Nanobody design against a bacterial superoxide dismutase

The target is a bacterial superoxide dismutase: MKRISMILILLASFLYSHCQIPCGIYDDNAKVKEMLQDVATIKKALNSISELSKKKDAQSYNQLIRWVNNKEAHSQNIIATISDYFLTQRVKESQKDYVQRLKEHHKVIIDAMKTKQNSDMKYANELEKSILKLVK

The starting nanobody, numbered sequentially along its chain, is: QVQLVESGGGLVQVGGSLRLSCVVSGSIFGPYPMGWYRQAPGKRREMVADIYSDGSAEYAGSVKGRFTISRDNAKKTSYLQMNNVKPEDTGVYYCRLVQDRSYWGQGTQVTVSS

Computed backbone of the complex, before any changes:
């Protein structure tokens, strides 16, 4: 976590300090892509959980628990990305659309939390939509 | 590379109807919401309608009930059905496709005449 955070901060500072291309586009797009990859993994985990939950042998239970933990971790990665990157560095009180941005980013956190709490694919689909609404 | 081509714009009388189309070409990955935006001279580009890959749609309040967005995923095409048009609907209509970034078409002019 510390090493990843330091690298991201250094890369973001370099890009913003120089501002040689429209500011914010490269890092924001990369973070959205990262979260969409997390959603893809969450969906894969949900499919595996659905299949494995129908089985009763010890190996299937072991694999099911591993997929649940995987879903939890990738859902948490999205929450961390919203908090550490977008809310900390990109959503600012000086922006004319600040309140709308806050609501949109909080919606992603809510939807990610629902994918942790539930095993229904609909929650991963909703999370995907709220992430895509961040693309301007 | 992704390209969007709008068509169907033109002159329409107040109260009339017009149908816009947007065809997507190129490599597309993942889910791709599509949308229609419009811009009148001297004004900001504003959202008209968005449609998601599952067919669910959202509308600006000024067009709700009059415009319908739809899509054909097999044809990679989005449609905007404009009914009961008003002079305020005049502008350049842009197709939008969303992935990790937005892609835009070149726009098609819609002019509402009395």
């Amino acid at each position: 976590m510390k090493r990843i955070s330091m690298i991201l901060i250094l890369l973001a500072s370099f890009l913003y300090s120089h501002c040689q291309i429209p500011c914010g586009i490269y890092d924001d797009n990369a973070k959205v892509k990262e979260m969409l990859q997390d959603v893809a993994t969450i969906k894969k985990a949900l499919n595996s959980i659905s299949e494995l939950s129908k089985k009763k042998d010890a190996q299937s239970y072991n694999q099911l628990i591993r997929w649940v933990n995987n879903k939890e971790a990738h859902s948490q990665n999205i929450i961390a990305t919203i908090s550490d990157y977008f809310l900390t560095q990109r959503v600012k009180e000086s922006q004319k659309d600040y309140v709308q941005r806050l609501k949109e980013h909080h919606k992603v956190i809510i939807d990610a939390m629902k994918t942790k709490q539930n095993s229904d694919m609909k929650y991963a689909n909703e999370l995907e939509k709220s992430i895509l609404k961040l693309v301007k | 590379q992704v390209q969007l081509v709008e068509s169907g714009g033109g002159l329409v009388q107040v109260g009339g109807s017009l149908r816009l189309s947007c065809v997507v070409s190129g490599s597309i990955f993942g889910p791709y919401p599509m949308g229609w935006y419009r811009q009148a001279p001297g004004k900001r580009r504003e959202m008209v309608a968005d449609i998601y890959s599952d067919g669910s749609a959202e509308y600006a309040g000024s067009v709700k009930g009059r415009f319908t967005i739809s899509r054909d995923n097999a044809k990679k095409t989005s449609y905007l059905q404009m009914n009961n048009v008003k002079p305020e609907d005049t502008g350049v209509y842009y197709c939008r496709l969303v992935q990790d970034r937005s892609y835009w078409g070149q726009g098609t002019q819609v002019t509402v005449s009395s």

All structures and binding outcomes here come from a model, and none is measured.

Trial 1 makes three swaps in the starting binder: D to P at position 54, S to T at position 56 and D to E at position 100. The result is a large predicted loss. Binder D54 and S56 originally hold target K129 through a salt bridge and a hydrogen bond. The variant has no reliable pose, so disruption of that pair is only a possible cause.

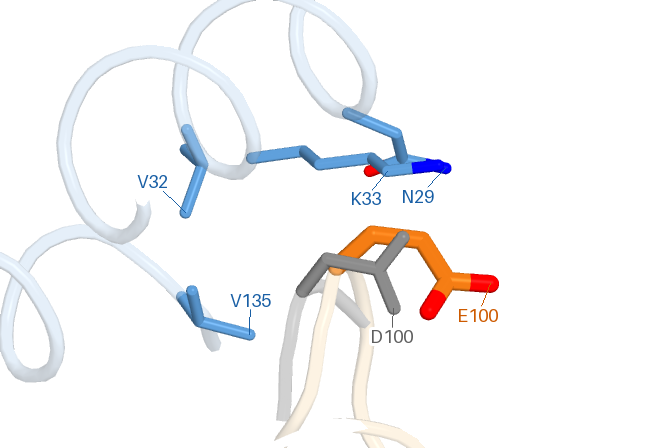
D to E at binder position 100, with the old side chain gray, the new one orange, and target N29, V32, K33 and V135 blue. The close-ups each come from a single predicted structure, whose polar contacts are dashed; the text counts only contacts that most of the models share.

Trial 2 swaps G to P at position 30, P to L at position 33 and D to E at position 100. It scores above the start and becomes the running best. Binder E100 rests against target K33, as D100 did, while neither P30 nor L33 makes a steady contact. Binder P31 leaves target E128, and binder Y32 settles against L36, E128 and L132. Moving the proline may reshape CDR1, though no single swap can be credited.

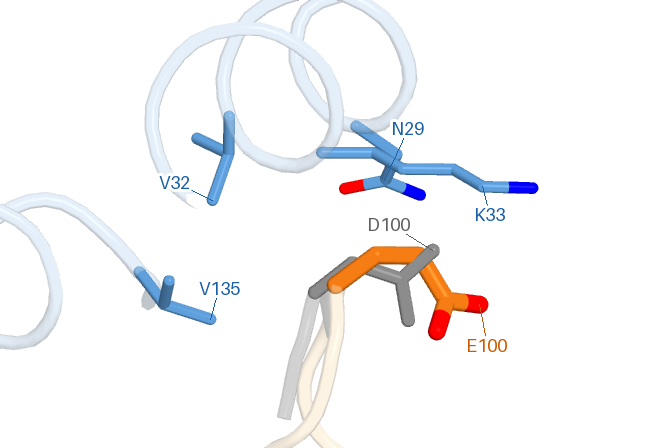
D to E at binder position 100, beside target N29, V32, K33 and V135.

Trial 3 swaps D to Y at position 54, E to I at position 58 and E to P at position 100. It comes out far behind in the prediction. Binder Y54 hydrogen-bonds to the backbone of target N125 and I58 lies against K129, but the salt bridges to K129 and K133 disappear, as does the hydrogen bond from binder S56. Removing both acids probably suits this lysine-bearing patch poorly.

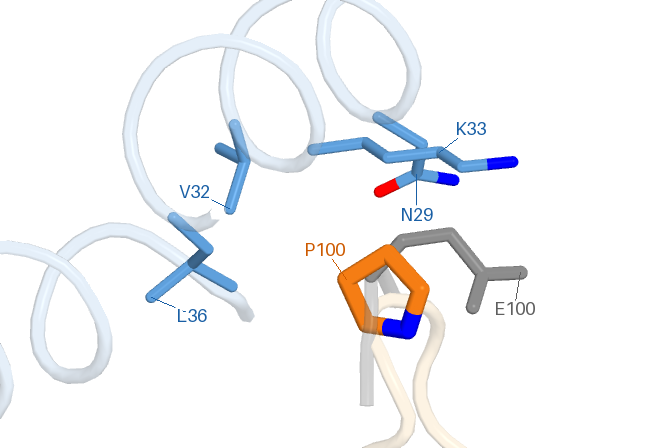
E to P at binder position 100, with target N29, V32, K33 and L36.

Trial 4 makes only the swap of E to P at position 100. Predicted binding is about level, and the running best keeps E100. Either side chain sits against target K33, which suggests that a charge is dispensable here and that the previous loss involves positions 54 and 58.

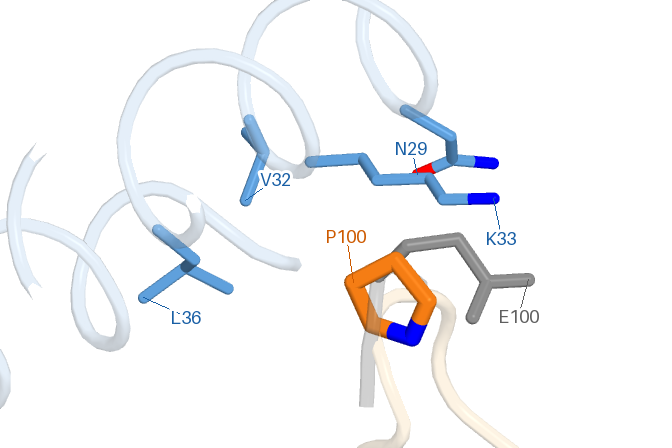
Target N29, V32, K33 and L36 around E to P at binder position 100.

Trial 5 swaps Y to R at position 32, D to W at position 54 and S to H at position 102. This is a predicted gain, and all three carry forward. Binder R32 hydrogen-bonds to the backbone of target L36. W54 trades the salt bridge with target K129 for a broad ring against N125 and E128, while binder E58 switches from K133 to K129. Where S102 only grazed target V135 and K136, H102 lies against both and bonds to the V135 backbone. The added packing may outweigh the hydrogen bonds lost by binder S56 and R96.

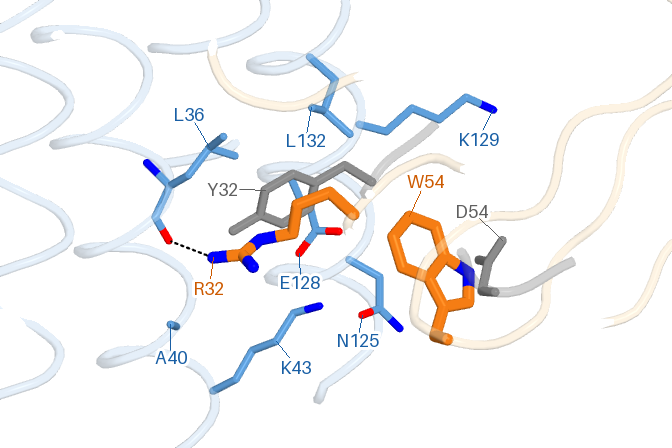
Y to R at binder position 32 and D to W at position 54, with target L36, N125, E128, K129 and L132.

Trial 6 swaps R to V at position 32, L to K at position 33 and W to S at position 54. It scores far below the running best. Binder V32 loses the hold on target L36, and binder K33 only brushes L132, like the leucine before it. S54 keeps target N125 but not E128. The two smaller side chains plausibly leave the helices less well covered.

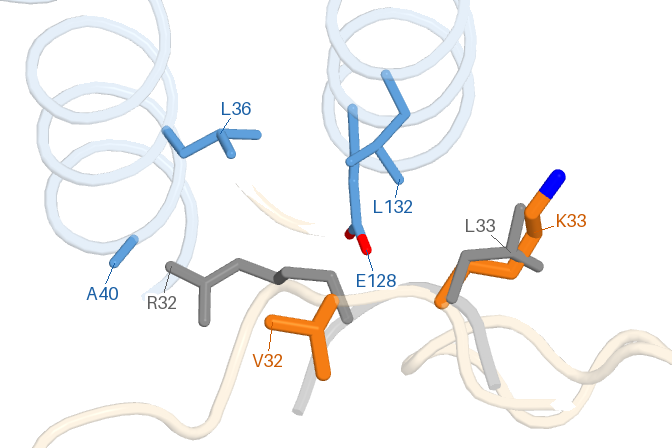
R to V at binder position 32 and L to K at position 33, with target L36, A40, E128 and L132.

Trial 7 swaps W to Q at position 54, V to L at position 98 and Q to W at position 99. Together they are predicted to impair binding severely. In the running best, W54 covers target N125 and E128, and V98 meets V135. Losing the ring or crowding CDR3 could matter, but there is no dependable pose to tell these apart.

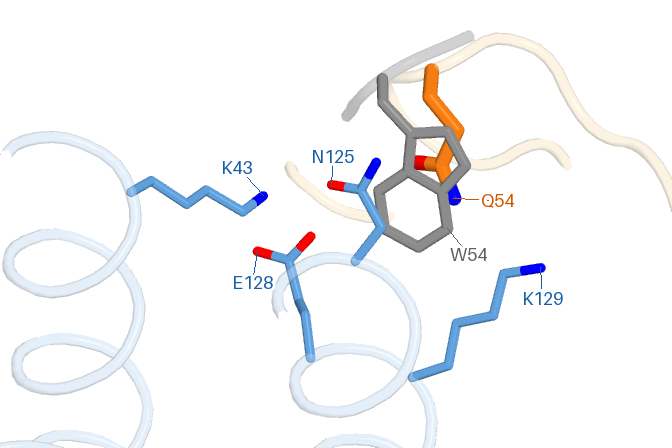
W to Q at binder position 54, near target K43, N125, E128 and K129.

Trial 8 swaps Y to Q at position 52, and the predicted loss is large. Binder Y52 lies against target K129 and L132, where a ring can cover both the lysine's hydrocarbon stem and the leucine. Flexible, polar glutamine probably cannot supply that surface, although its placement is uncertain.

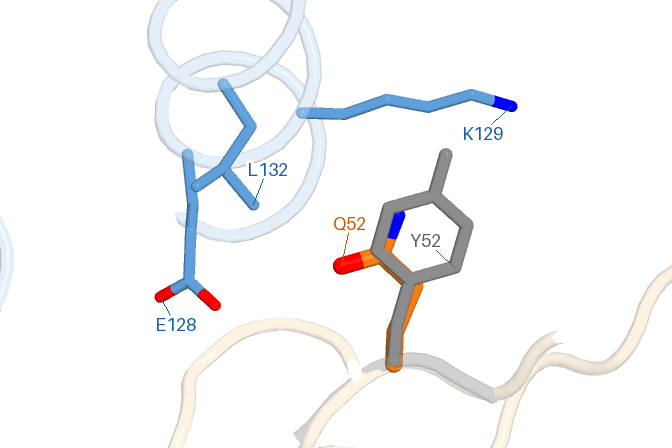
Y to Q at binder position 52, laid onto the earlier pose, with target E128, K129 and L132.

Trial 9 swaps Y to L at position 52, S to Y at position 53 and R to K at position 101. The variant falls far behind in the prediction. It removes the Y52 ring and replaces the small S53, which hydrogen-bonds to target E128, with a bulky residue. With no trustworthy pose, the loss cannot be assigned.

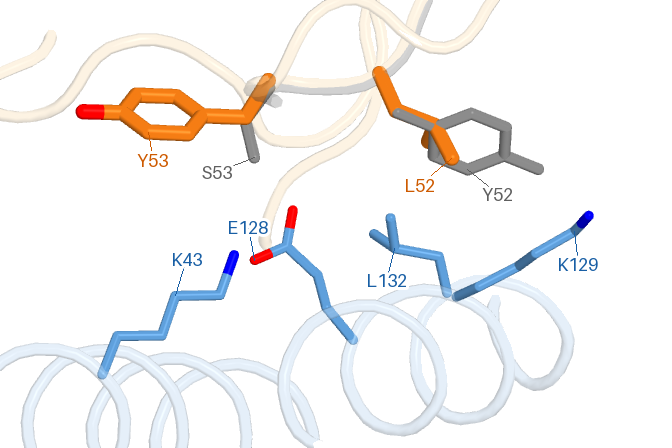
Y to L at binder position 52 and S to Y at position 53, laid onto the earlier pose, with target K43, E128, K129 and L132.

Trial 10 swaps L to F at position 33, E to D at position 58 and V to P at position 98. It scores far below the running best. The shorter acid may fail to reach target K129 as E58 does, and proline may distort CDR3 where it meets V135. Both ideas are tentative, since the model cannot place this binder reliably.

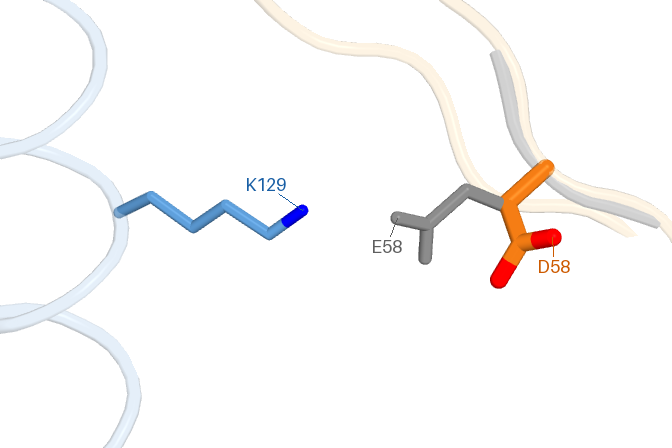
E to D at binder position 58, laid onto the earlier pose, with target K129.

Trial 11 swaps R to L at position 32, Y to V at position 52 and E to S at position 100. A large predicted loss follows. Three contacting side chains shrink at once, including E100, which by now spans target N29, V32 and K33. Lost packing is a reasonable guess, but no clear pose emerges.

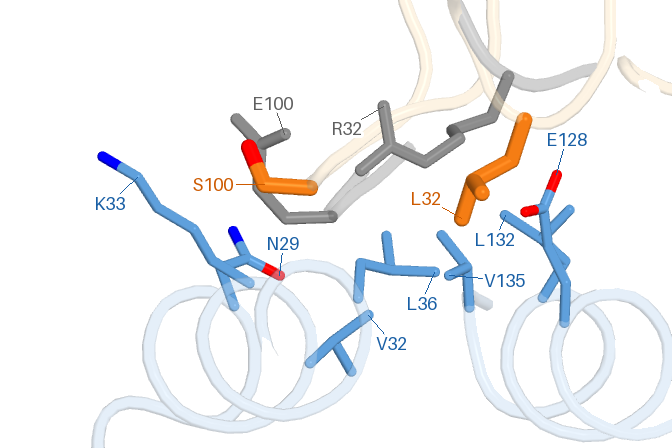
R to L at binder position 32 and E to S at position 100, laid onto the earlier pose, with target N29, K33, L36 and L132.

Trial 12 swaps R to L at position 32, Y to F at position 52 and W to D at position 54. It comes out behind in the prediction. Binder L32 still meets target L36 and L132, but its side chain cannot make arginine's hydrogen bond. F52 keeps target K129 and loses L132, while D54 takes over the K129 salt bridge from binder E58. That bridge apparently does not repay the lost contacts, including tryptophan's with E128.

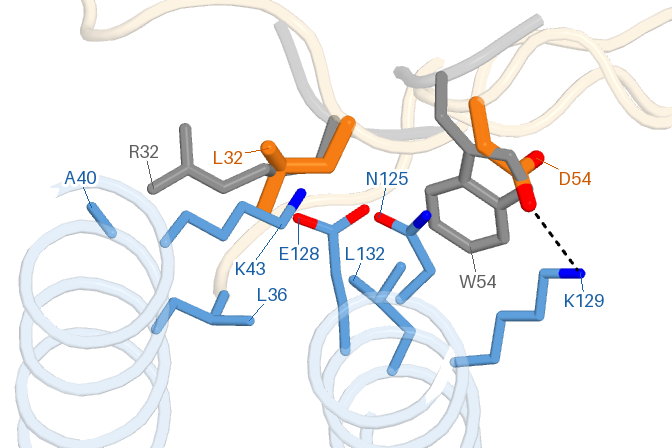
R to L at binder position 32 and W to D at position 54, with target L36, N125, E128, K129 and L132.

Trial 13 swaps R to K at position 32, W to D at position 54 and R to D at position 101. The set is predicted to impair binding greatly. The new residues form salt bridges with target E128, K129 and K33 respectively, but the binder adopts a different pose. Exposed charge pairs compete with water and may be a poor substitute for the earlier packing.

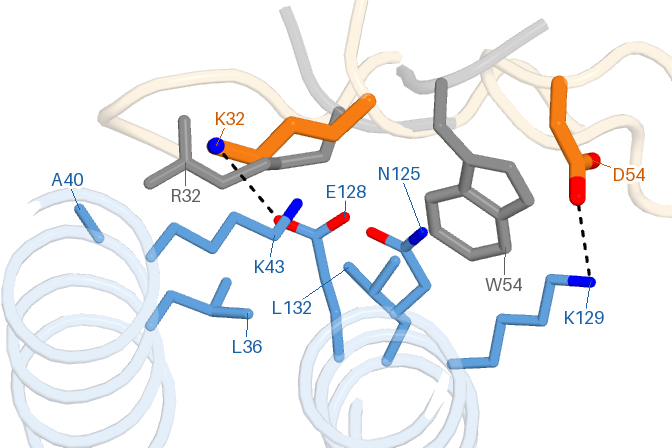
R to K at binder position 32 and W to D at position 54, with target L36, N125, E128 and K129.

Trial 14 swaps W to Q at position 54, Q to M at position 99 and H to L at position 102, giving a large predicted loss. Gone are the rings that cover target N125 and E128 at one spot and V135 and K136 at another. Either could matter, but the pose is too uncertain to say.

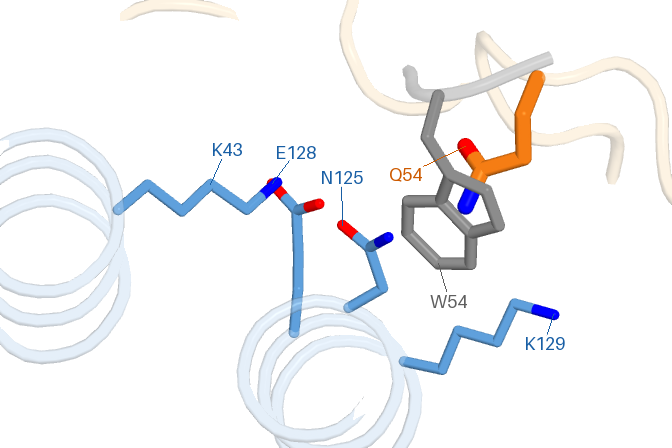
Target K43, N125, E128 and K129 around W to Q at binder position 54.

Trial 15 swaps R to N at position 101. It scores far below the running best. Both side chains only skim target N29 and V135, so the contacts do not explain the result.

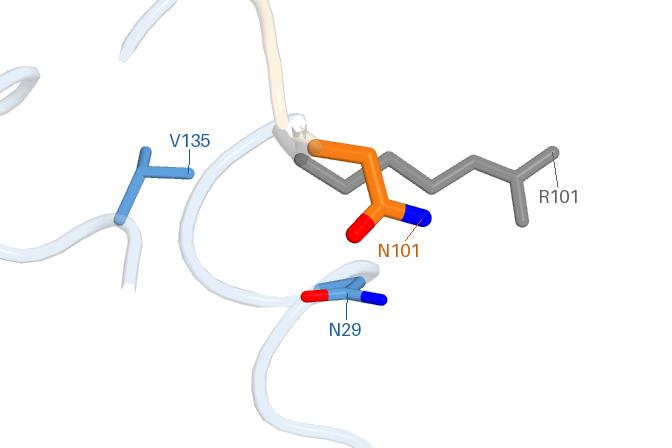
R to N at binder position 101, with target N29 and V135.

Trial 16 swaps Y to R at position 52. The prediction puts it far behind. The ring against target K129 and L132 gives way to a positive charge, which may both pack poorly and repel the lysine. No settled pose is available to confirm this.

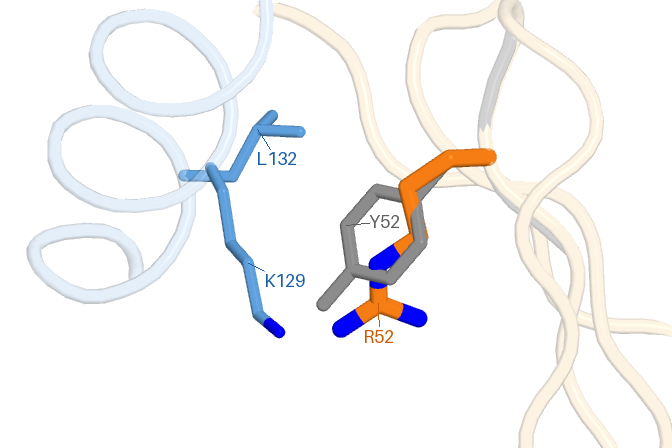
Y to R at binder position 52, laid onto the earlier pose, with target K129 and L132.

Trial 17 swaps R to L at position 32, W to D at position 54 and E to D at position 100. The predicted loss is large. Binder L32 and D54 make the same contacts as in trial 12. D100 keeps target K33 but loses N29 and V32, and binder F29 also leaves K33. The shorter acid may therefore add to the cost of the other swaps.

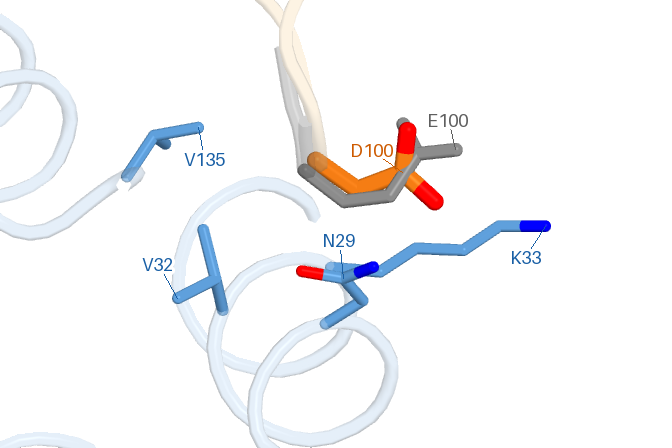
E to D at binder position 100, with target N29, V32, K33 and V135.

Trial 18 swaps R to Y at position 32. It is predicted to improve binding and becomes the running best. The restored tyrosine only grazes target E128, giving up arginine's contacts with L36 and L132. However, binder P31 now rests on L36 and E128, and binder S53 gains a hydrogen bond to K43, so the benefit seems indirect. This also suggests that trial 5 owed its gain to W54, H102 or both.

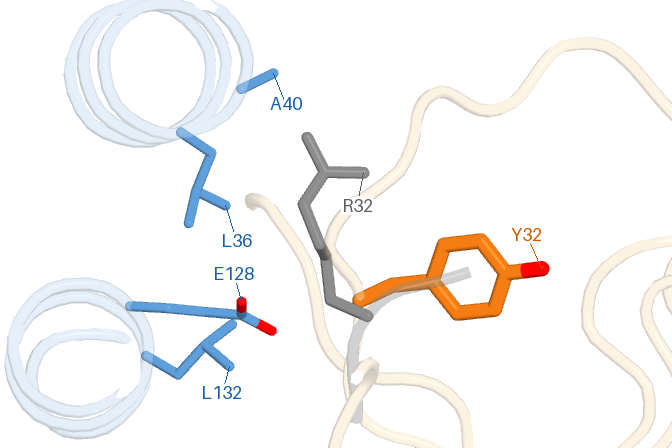
R to Y at binder position 32, with target L36, A40, E128 and L132.

The trial 18 design is the overall best and scores far above the start. It carries the new residues P30, L33, W54, E100 and H102: QVQLVESGGGLVQVGGSLRLSCVVSGSIFPPYLMGWYRQAPGKRREMVADIYSWGSAEYAGSVKGRFTISRDNAKKTSYLQMNNVKPEDTGVYYCRLVQERHYWGQGTQVTVSS

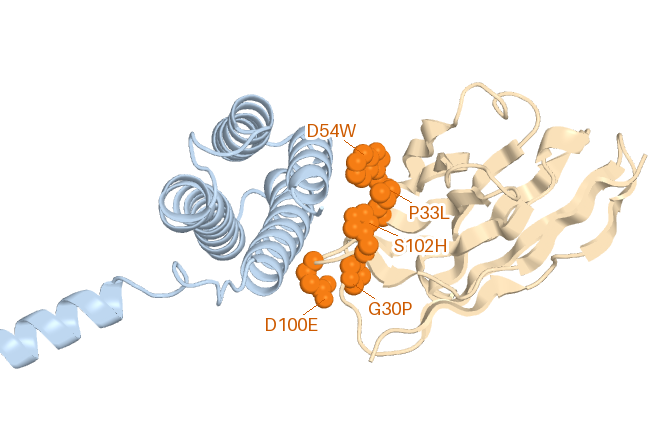
The final complex, with the target pale blue, the binder pale orange and side chains that differ from the start as orange spheres.

The predictions favor a binder that covers this target's helices with rings, supported by a few polar contacts. In CDR2, that means Y52 against target K129 and L132, W54 against N125 and E128, a small hydrogen-bonding S53 toward K43 and E128, and the long acid E58 paired with K129. In CDR1, binder F29 and P31 supply nonpolar surface for target K33 and L36, and tyrosine is preferred to arginine at position 32. In CDR3, binder V98 and H102 meet target V135, Q99 meets L36, and E100 spans N29, V32 and K33, although proline does about as well at position 100 in an earlier design.

The clearest swaps to avoid are glutamine or arginine at position 52 and asparagine at position 101, each a large predicted loss on its own. Every combination that shrinks W54 also falls behind, though that swap is never isolated. Overall, the predictions favor preserving packing over trading it for extra salt bridges.